Interviewer: The target is an N-acetyltransferase from Bacteroidota: MIIREITQNDDKAIAHIIRKSLEEYGENKAGTIYFDPILDHMSDQYQQEDSAYFVIEENHQILGGAGIAPLIGEHQKTCELQRIFLKASARGKGLGKMLMEQCLHFARSQAYQQVYLETLPSLKEAVLLYEKYGFQKLEKSMGNTGHAACDLPMLLKL

The starting minibinder is: RRRYYLWYPAPSGLDLDVDENVVAVEPMSDGLTMIEFEVDDDDTEAAEELYERIEREVEERRRR

Predicted starting complex, target first:
């Protein structure tokens, strides 16, 4: 199992995985990344040193990824844990946990003080995992208001 | 430079005889060890050789 930073050669595979996952969750609609052309250019979105998108592969096959990007406007240096997706056949094997730990390692290496995420409260196992790693539920989102599909904001102090 | 992260089911704190390109060896959850290594951006062949050598080293130690 290898994790590495995304390259342009990975953009097509990652876009496919994300779109298929959004379809499976019923999130293939306007206002989501599904129709956003940036999805086809994910490597371009993570070019700054304090950002990264990590892909996980096995046997030269991309299985999914997750990213860290700055969350602008906060007094403490804050990043957002973004776009955690796995192809269906790769789920339930602890790979989402691997991607999260990789992102936290990166966030610490970039001197971030806080990690923000939004998740679905119905994803009980994911919420329990985030809480085990020290994420705490917030009353208000920091970066996105009115996003009905992801209405559980959580924050980890590093 | 480009960073690679190998995640193997190895004992925490395993000391590997690996070369100067290894940046970190860290225990992670579930008995996994993360090995971080770094090579020059334009030397993809060296990255492949290094990660294959690290995989062989880890597997050989697991058999011992």
């Amino acid at each position: 199992m290898i994790i590495r930073e995304i390259t342009q050669n990975d953009d097509k595979a990652i876009a496919h995985i994300i779109r298929k996952s959004l379809e499976e969750y019923g999130e293939n609609k306007a206002g989501t990344i599904y129709f956003d052309p940036i999805l086809d250019h994910m490597s371009d979105q993570y070019q700054q040193e304090d950002s990264a998108y990590f892909v996980i592969e096995e046997n030269h096959q991309i299985l999914g990824g997750a990213g860290i990007a700055p969350l602008i406007g906060e007094h403490q240096k804050t990043c957002e844990l973004q776009r955690i997706f796995l192809k269906a056949s790769a789920r339930g094997k602890g790979l989402g946990k691997m991607l999260m730990e990789q992102c936290l390692h990166f966030a610490r290496s970039q001197a971030y003080q806080q990690v923000y995420l939004e998740t679905l409260p119905s994803l009980k196992e994911a919420v329990l995992l985030y809480e085990k790693y020290g994420f705490q539920k917030l009353e208000k989102s920091m970066g996105n208001t009115g996003h009905a599909a992801c209405d559980l904001p959580m924050l980890l102090k590093l | 430079r480009r960073r690679y992260y190998l995640w193997y089911p190895a004992p925490s704190g395993l000391d590997l005889d690996v070369d100067e390109n290894v940046v970190a060896v860290e225990p992670m959850s579930d008995g996994l060890t993360m090995i971080e290594f770094e090579v020059d951006d334009d030397d993809t062949e060296a990255a492949e050789e290094l990660y294959e050598r690290i995989e062989r080293e880890v597997e050989e130690r697991r058999r011992r």

Designer: All structures and effects on binding here are computed predictions, presumably reasonable guesses, rather than measurements.

Interviewer: What happens with Y5K and D30A in the binder?

Designer: Tyr5 is in the first strand and Asp30 in a loop. Their contacts are unknown, because the starting design has no reliable placement on the target. The mutant ranks worse. It has no reliable placement either, and I can't separate the effects of the substitutions.

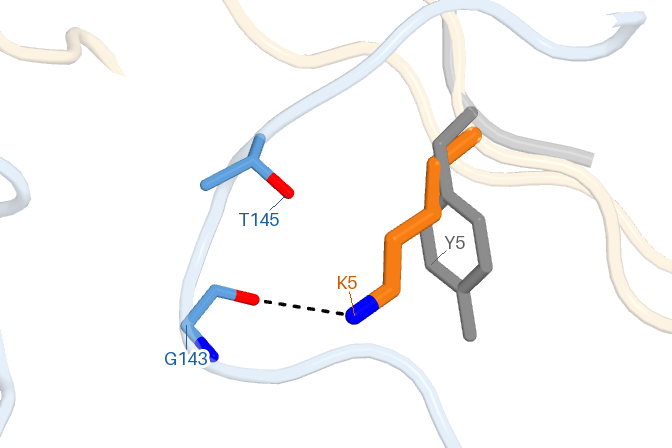
Y5K near target Gly143 and Thr145, with the old binder laid onto the new pose, the old side chain gray, the new one orange and target residues blue. Only one of the repeated predictions is pictured each time, with dashes for its possible hydrogen bonds; the text counts only contacts that most of the models share.

Interviewer: And L6K?

Designer: Binder Leu6 is also in the first strand, with no known partner. Lysine is predicted to be deleterious. The pose stays uncertain, so there are no contacts to explain why.

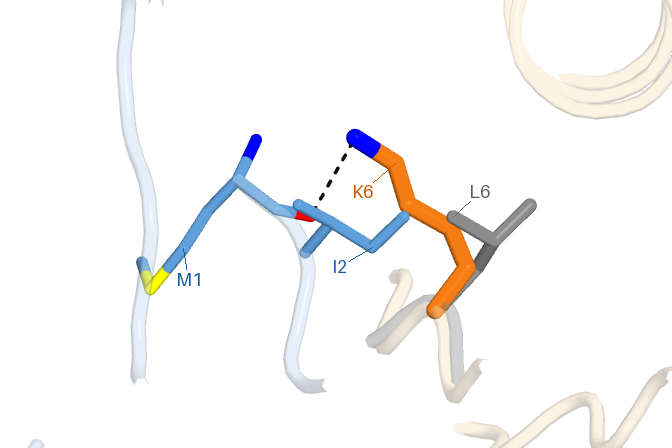
L6K with target Met1 and Ile2.

Interviewer: What about Y4M together with W7Q?

Designer: Both replace first-strand aromatics whose contacts are unknown. This mutant is predicted to bind worse, and it still finds no definite site. The starting design remains the parent sequence.

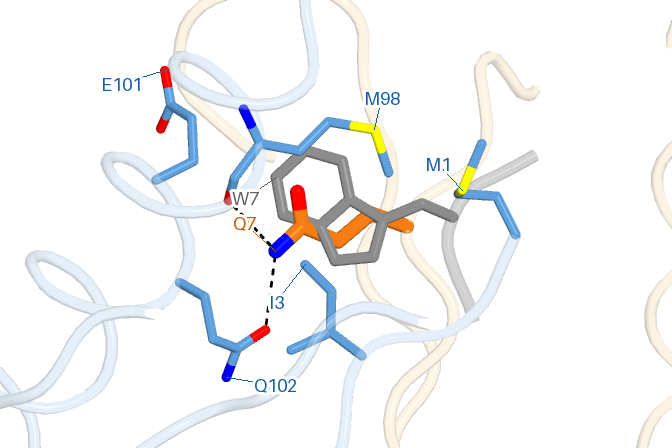
W7Q with target Met1, Ile3, Met98, Glu101 and Gln102.

Interviewer: How does W7Y fare alone?

Designer: It exchanges binder Trp7, still without assignable contacts, for a smaller aromatic. Predicted affinity rises, and this becomes the parent sequence. The binder now has a clear pose, with its Tyr7 against target Ile3, Met98, Glu101 and Gln102, hydrogen bonding to the side chain and backbone of Gln102. Tyrosine probably suits this partly greasy, partly polar site by combining a ring with a hydroxyl.

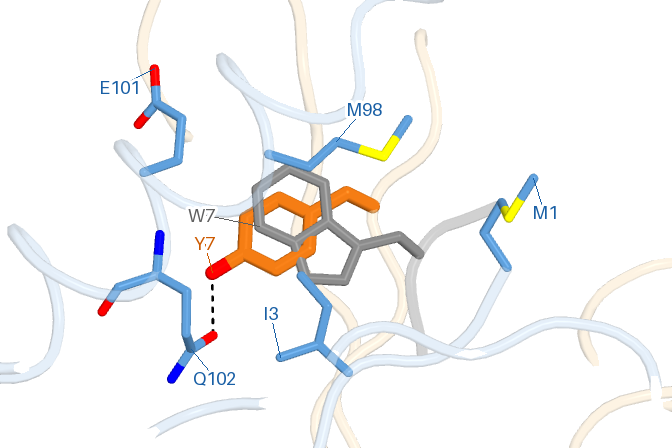
W7Y with target Met1, Ile3, Met98, Glu101 and Gln102.

Interviewer: What does Y4G do?

Designer: Binder Tyr4 rests against target Ile2 and Arg4. With glycine, predicted affinity falls sharply, and the pose becomes unreliable. Glycine offers no side chain to cover those residues, and its flexibility may also loosen the strand.

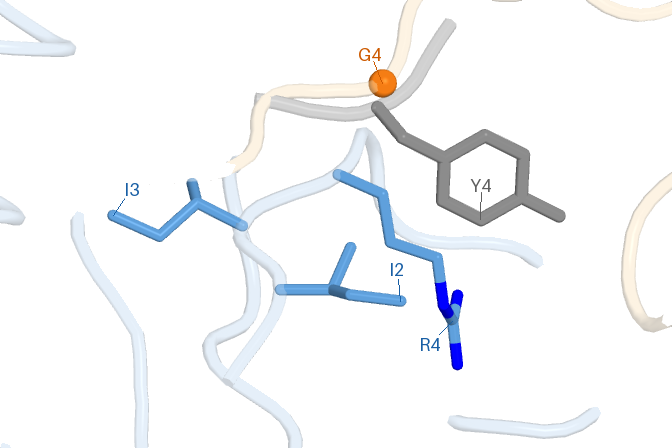
Y4G with target Ile2, Ile3 and Arg4.

Interviewer: And E48T, in the binder's helix?

Designer: Binder Glu48 hydrogen bonds to target His60. The substitution is predicted to be about neutral and isn't kept. Threonine only grazes His60, which suggests that the hydrogen bond contributes little.

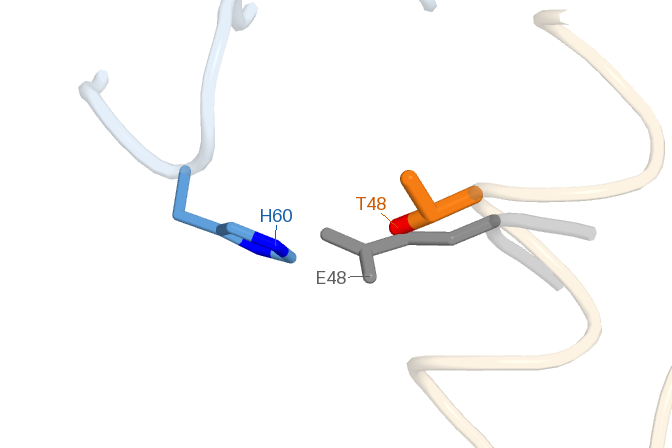
E48T with target His60.

Interviewer: How about Y4K with S29G?

Designer: Binder Tyr4 covers target Ile2 and Arg4, while Ser29, in the binder's second strand, hydrogen bonds to target Glu101. The mutant ranks far worse and can't be placed with confidence. Lysine may be repelled by the target's positive Arg4, though this pair doesn't isolate either substitution.

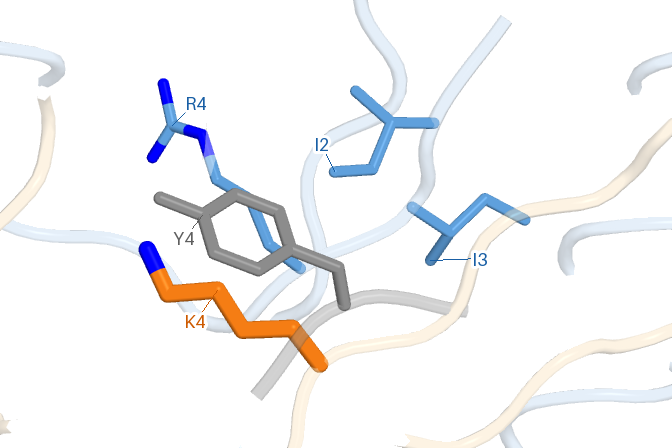
Y4K with target Ile2, Ile3 and Arg4.

Interviewer: What comes of R3K and D30M?

Designer: Arg3, in the binder's first strand, just brushes target Ile3, Arg4 and Glu5. Binder Asp30 lies against target Lys97 and forms salt bridges with it and Lys132. The mutant is predicted to bind better, so both substitutions carry forward.

Binder Lys3 still brushes target Ile3 and Arg4, and binder Met30 nestles against target Lys97, Lys132 and Tyr133. Binder Glu55 replaces Tyr51 in hydrogen bonding to the backbone of target Met1, and binder Tyr7 loses its bond to the backbone of target Gln102. Exposed salt bridges are often worth little, and methionine may gain more by covering the lysines' carbon chains and the aromatic ring. Still, neither substitution can take sole credit.

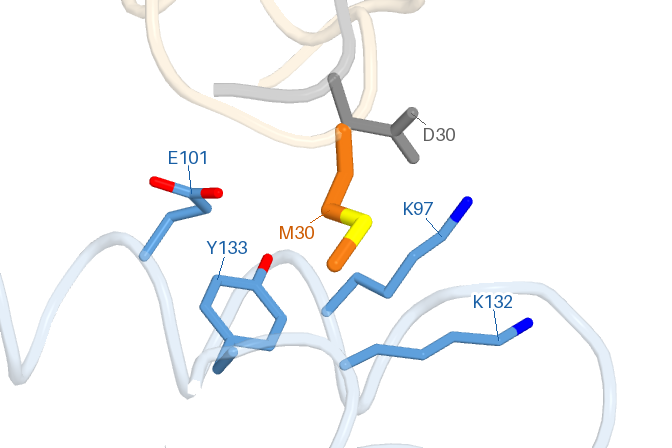
D30M with target Lys97, Glu101, Lys132 and Tyr133.

Interviewer: And Y7W with M30D?

Designer: Binder Tyr7 sits among target Ile3, Met98, Glu101 and Gln102, and binder Met30 against target Lys97, Lys132 and Tyr133. Restoring the original residues is expected to hurt badly. The defined pose disappears. This mutant is simply the starting design plus R3K, so that substitution seems unable to anchor the binder alone.

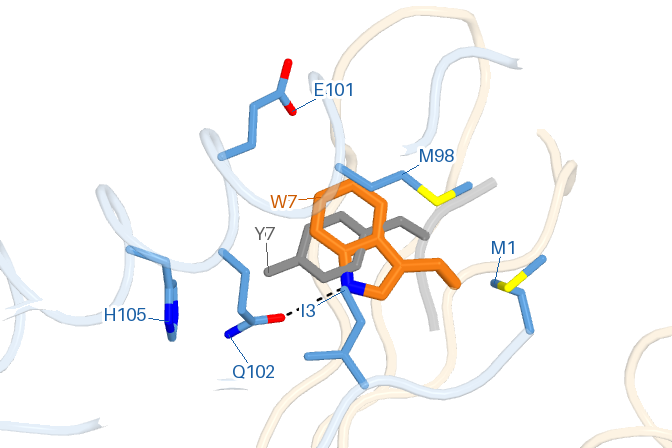
Y7W with target Met1, Ile3, Met98, Glu101, Gln102 and His105.

Interviewer: What about F37S and E48D?

Designer: Phe37, in the binder's third strand, contacts target Ile2, and binder Glu48 touches and hydrogen bonds to target His60. Predicted affinity falls steeply, leaving no trustworthy pose. Since threonine is tolerated at position 48, I suspect the loss of phenylalanine, which may support the fold too, but the aspartate could contribute.

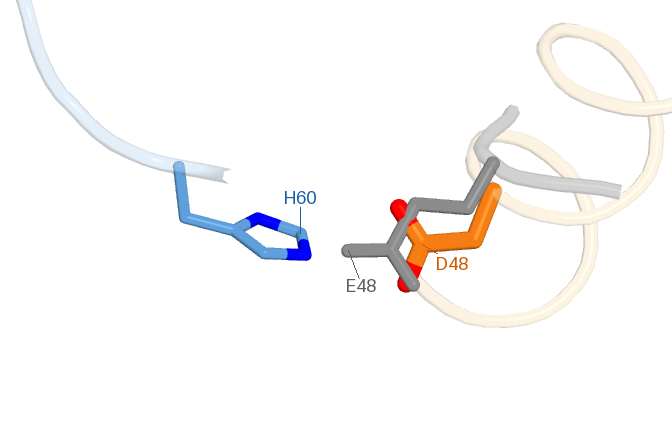
E48D with target His60, the mutant laid onto the earlier design's pose.

Interviewer: How does L6M do?

Designer: Binder Leu6 leans on target Ile2. Methionine is predicted to be beneficial and joins the parent sequence. It makes only glancing contact with target Met1 and Ile2, while the hydrogen bond to that Met1's backbone passes from binder Glu55 back to Tyr51. These contacts don't explain the gain.

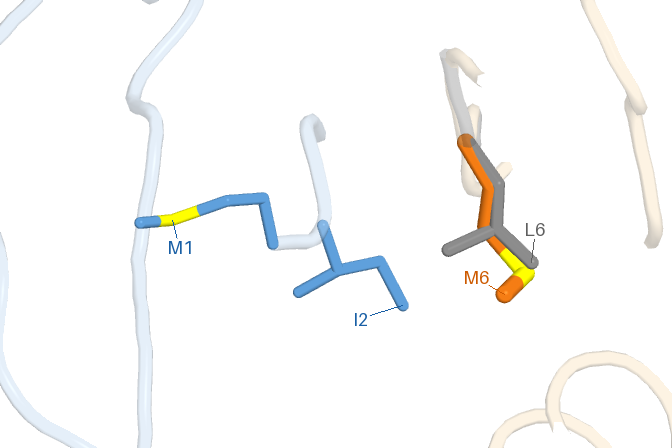
L6M with target Met1 and Ile2.

Interviewer: And S29G by itself?

Designer: Binder Ser29 hydrogen bonds to target Glu101 through both its backbone and its side chain. The mutant ranks about the same, so serine stays. Glycine keeps the backbone bond, and binder Leu32 gains contact with target Met98. The hydroxyl looks dispensable, which points to Y4K as the likelier problem in the earlier pair, although the parent sequence has since changed.

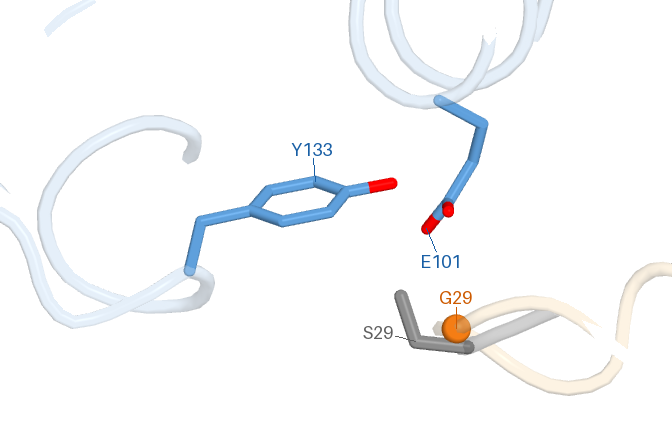
S29G with target Glu101 and Tyr133.

Interviewer: What happens with Y5R?

Designer: Binder Tyr5 pairs backbone to backbone with target Ile3 and lies against Ile3 and Gln102. The mutant is predicted to bind far worse. It adopts a different pose, in which binder Arg5 forms backbone hydrogen bonds and a salt bridge with target Glu5 and touches target Phe106. The ring probably helps hold the original alignment, and the new contacts apparently don't make up for losing it.

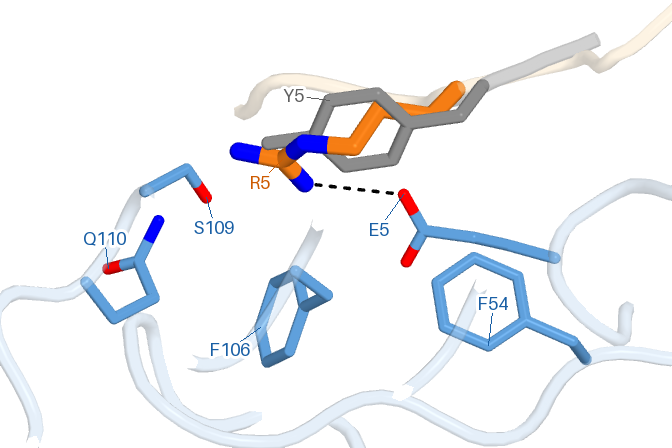
Y5R with target Glu5, Phe54, Phe106, Ser109 and Gln110, the old binder laid onto the new pose.

Interviewer: What about Y4D?

Designer: This replaces the binder ring that lies on target Ile2 and Arg4 with a short acid. It ranks worse. Aspartate still touches Ile2 but not Arg4, despite their opposite charges. Binder Met6 gains contact with target Ile2 as binder Phe37 loses it, and the bond to target Met1 shifts from binder Tyr51 to Glu55. Tyrosine's advantage is probably a broad, uncharged ring that spans both target side chains.

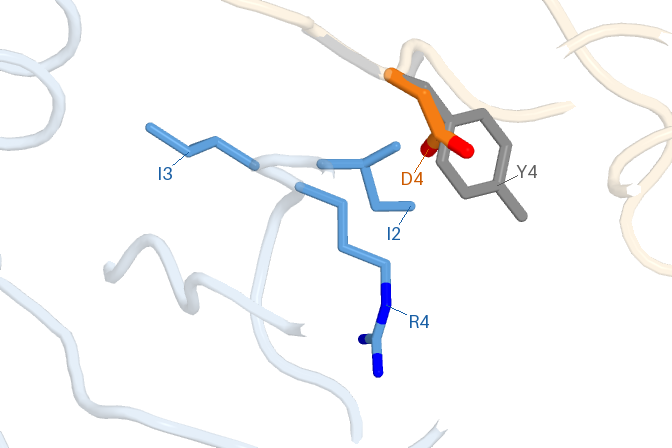
Y4D with target Ile2, Ile3 and Arg4.

Interviewer: And Y7M with M28Y?

Designer: Binder Tyr7 occupies its site by target Ile3 and Met98, again bonded to both side chain and backbone of target Gln102. Met28, in the binder's second strand, touches target Glu101. The pair is predicted to be strongly deleterious, with no dependable pose. Methionine can't reproduce tyrosine's hydrogen bonds, a plausible cause, but the new ring at 28 may also interfere.

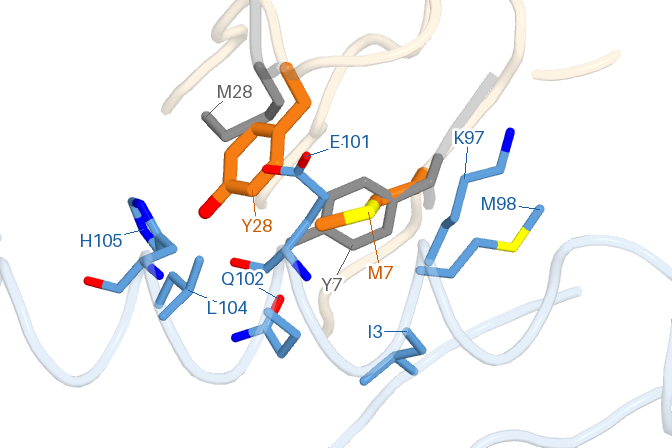
Y7M and M28Y with target Ile3, Met98, Glu101, Gln102 and His105, the mutant laid onto the earlier design's pose.

Interviewer: How does Y7V fare?

Designer: It puts a small, strand-friendly hydrophobe where binder Tyr7 meets target Ile3, Met98, Glu101 and Gln102. Predicted affinity falls a long way, and the placement becomes uncertain. Valine is likely too short to fill the site, and it lacks a hydroxyl.

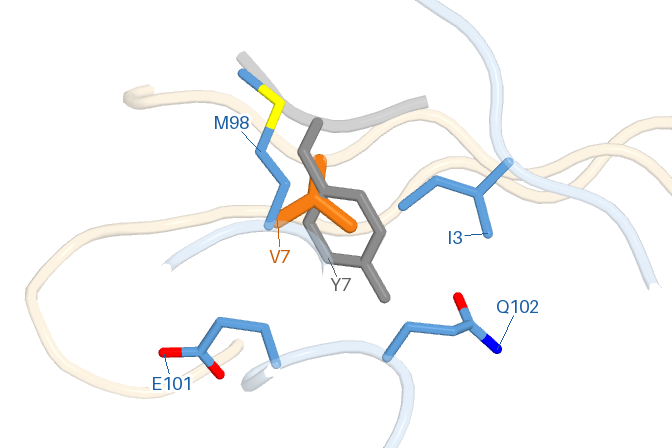
Y7V with target Ile3, Met98, Glu101 and Gln102.

Interviewer: And Y7E?

Designer: The same tyrosine, with its bonds to target Gln102, gives way to a charged hydrogen bond acceptor. The mutant ranks far worse and has no settled pose. Polarity alone seems insufficient: glutamate has no ring, and target Glu101 may repel it.

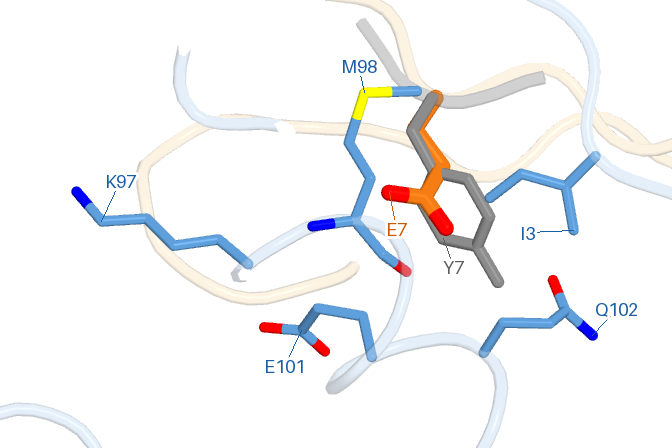
Y7E with target Ile3, Lys97, Met98, Glu101 and Gln102.

Interviewer: What do S12R and M28K do?

Designer: Ser12, in a binder loop, has no consistent target contact, and binder Met28 rests on target Glu101. Together the substitutions are expected to help, and both are kept. Binder Arg12 finds no steady partner either, while binder Lys28 lies against target Glu101 and His105 and hydrogen bonds to the histidine. That added contact, with a positive charge near the glutamate, may explain the gain, but Lys28 is never assessed alone.

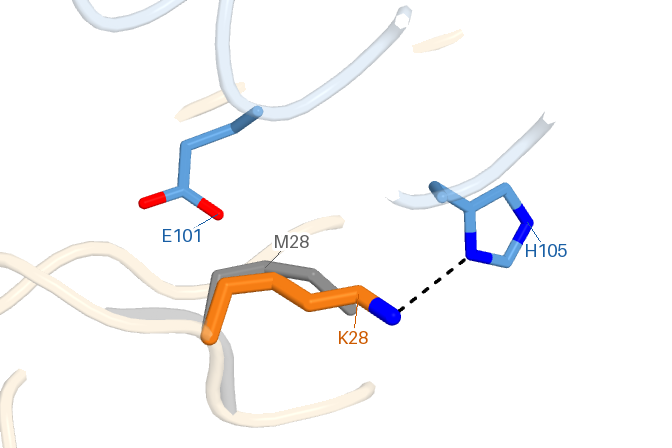
M28K with target Glu101 and His105.

Interviewer: Which design is best overall?

Designer: The one carrying R3K, L6M, W7Y, S12R, M28K and D30M. It ranks far better than the start and has a confidently predicted interface.

Its sequence is: RRKYYMYYPAPRGLDLDVDENVVAVEPKSMGLTMIEFEVDDDDTEAAEELYERIEREVEERRRR

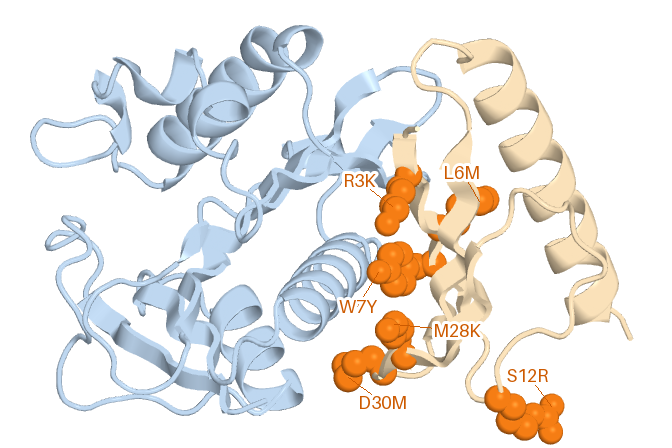
The whole final complex, with the target pale blue, the binder pale orange and side chains that differ from the start as orange spheres.

Interviewer: So what does this target want from a binder?

Designer: The predictions favor a tyrosine-rich strand laid along the target's N-terminal strand. Binder Tyr4 covers target Ile2 and Arg4, binder Tyr5 pairs with the backbone of target Ile3, and binder Tyr7 sits between that Ile3 and the helix bearing Met98 and Gln102, where both ring and hydroxyl appear to matter.

Around that core, they favor methionine at binder position 6, for unclear reasons. With evidence only from paired substitutions, they also favor a flexible hydrophobe at 30, against target Lys97, Lys132 and Tyr133, a lysine at 28, by target Glu101 and His105, and keeping phenylalanine at 37, on target Ile2. Binder Leu32, Met34 and Tyr51 touch target Lys97, His105 and Ile2 respectively, but their preferences are unexplored. The side-chain hydrogen bonds of binder Ser29 and Glu48 look optional.

Above all, the predictions favor keeping the tyrosines at binder positions 4, 5 and 7 and avoiding small or charged residues there, even when the target offers an opposite charge nearby.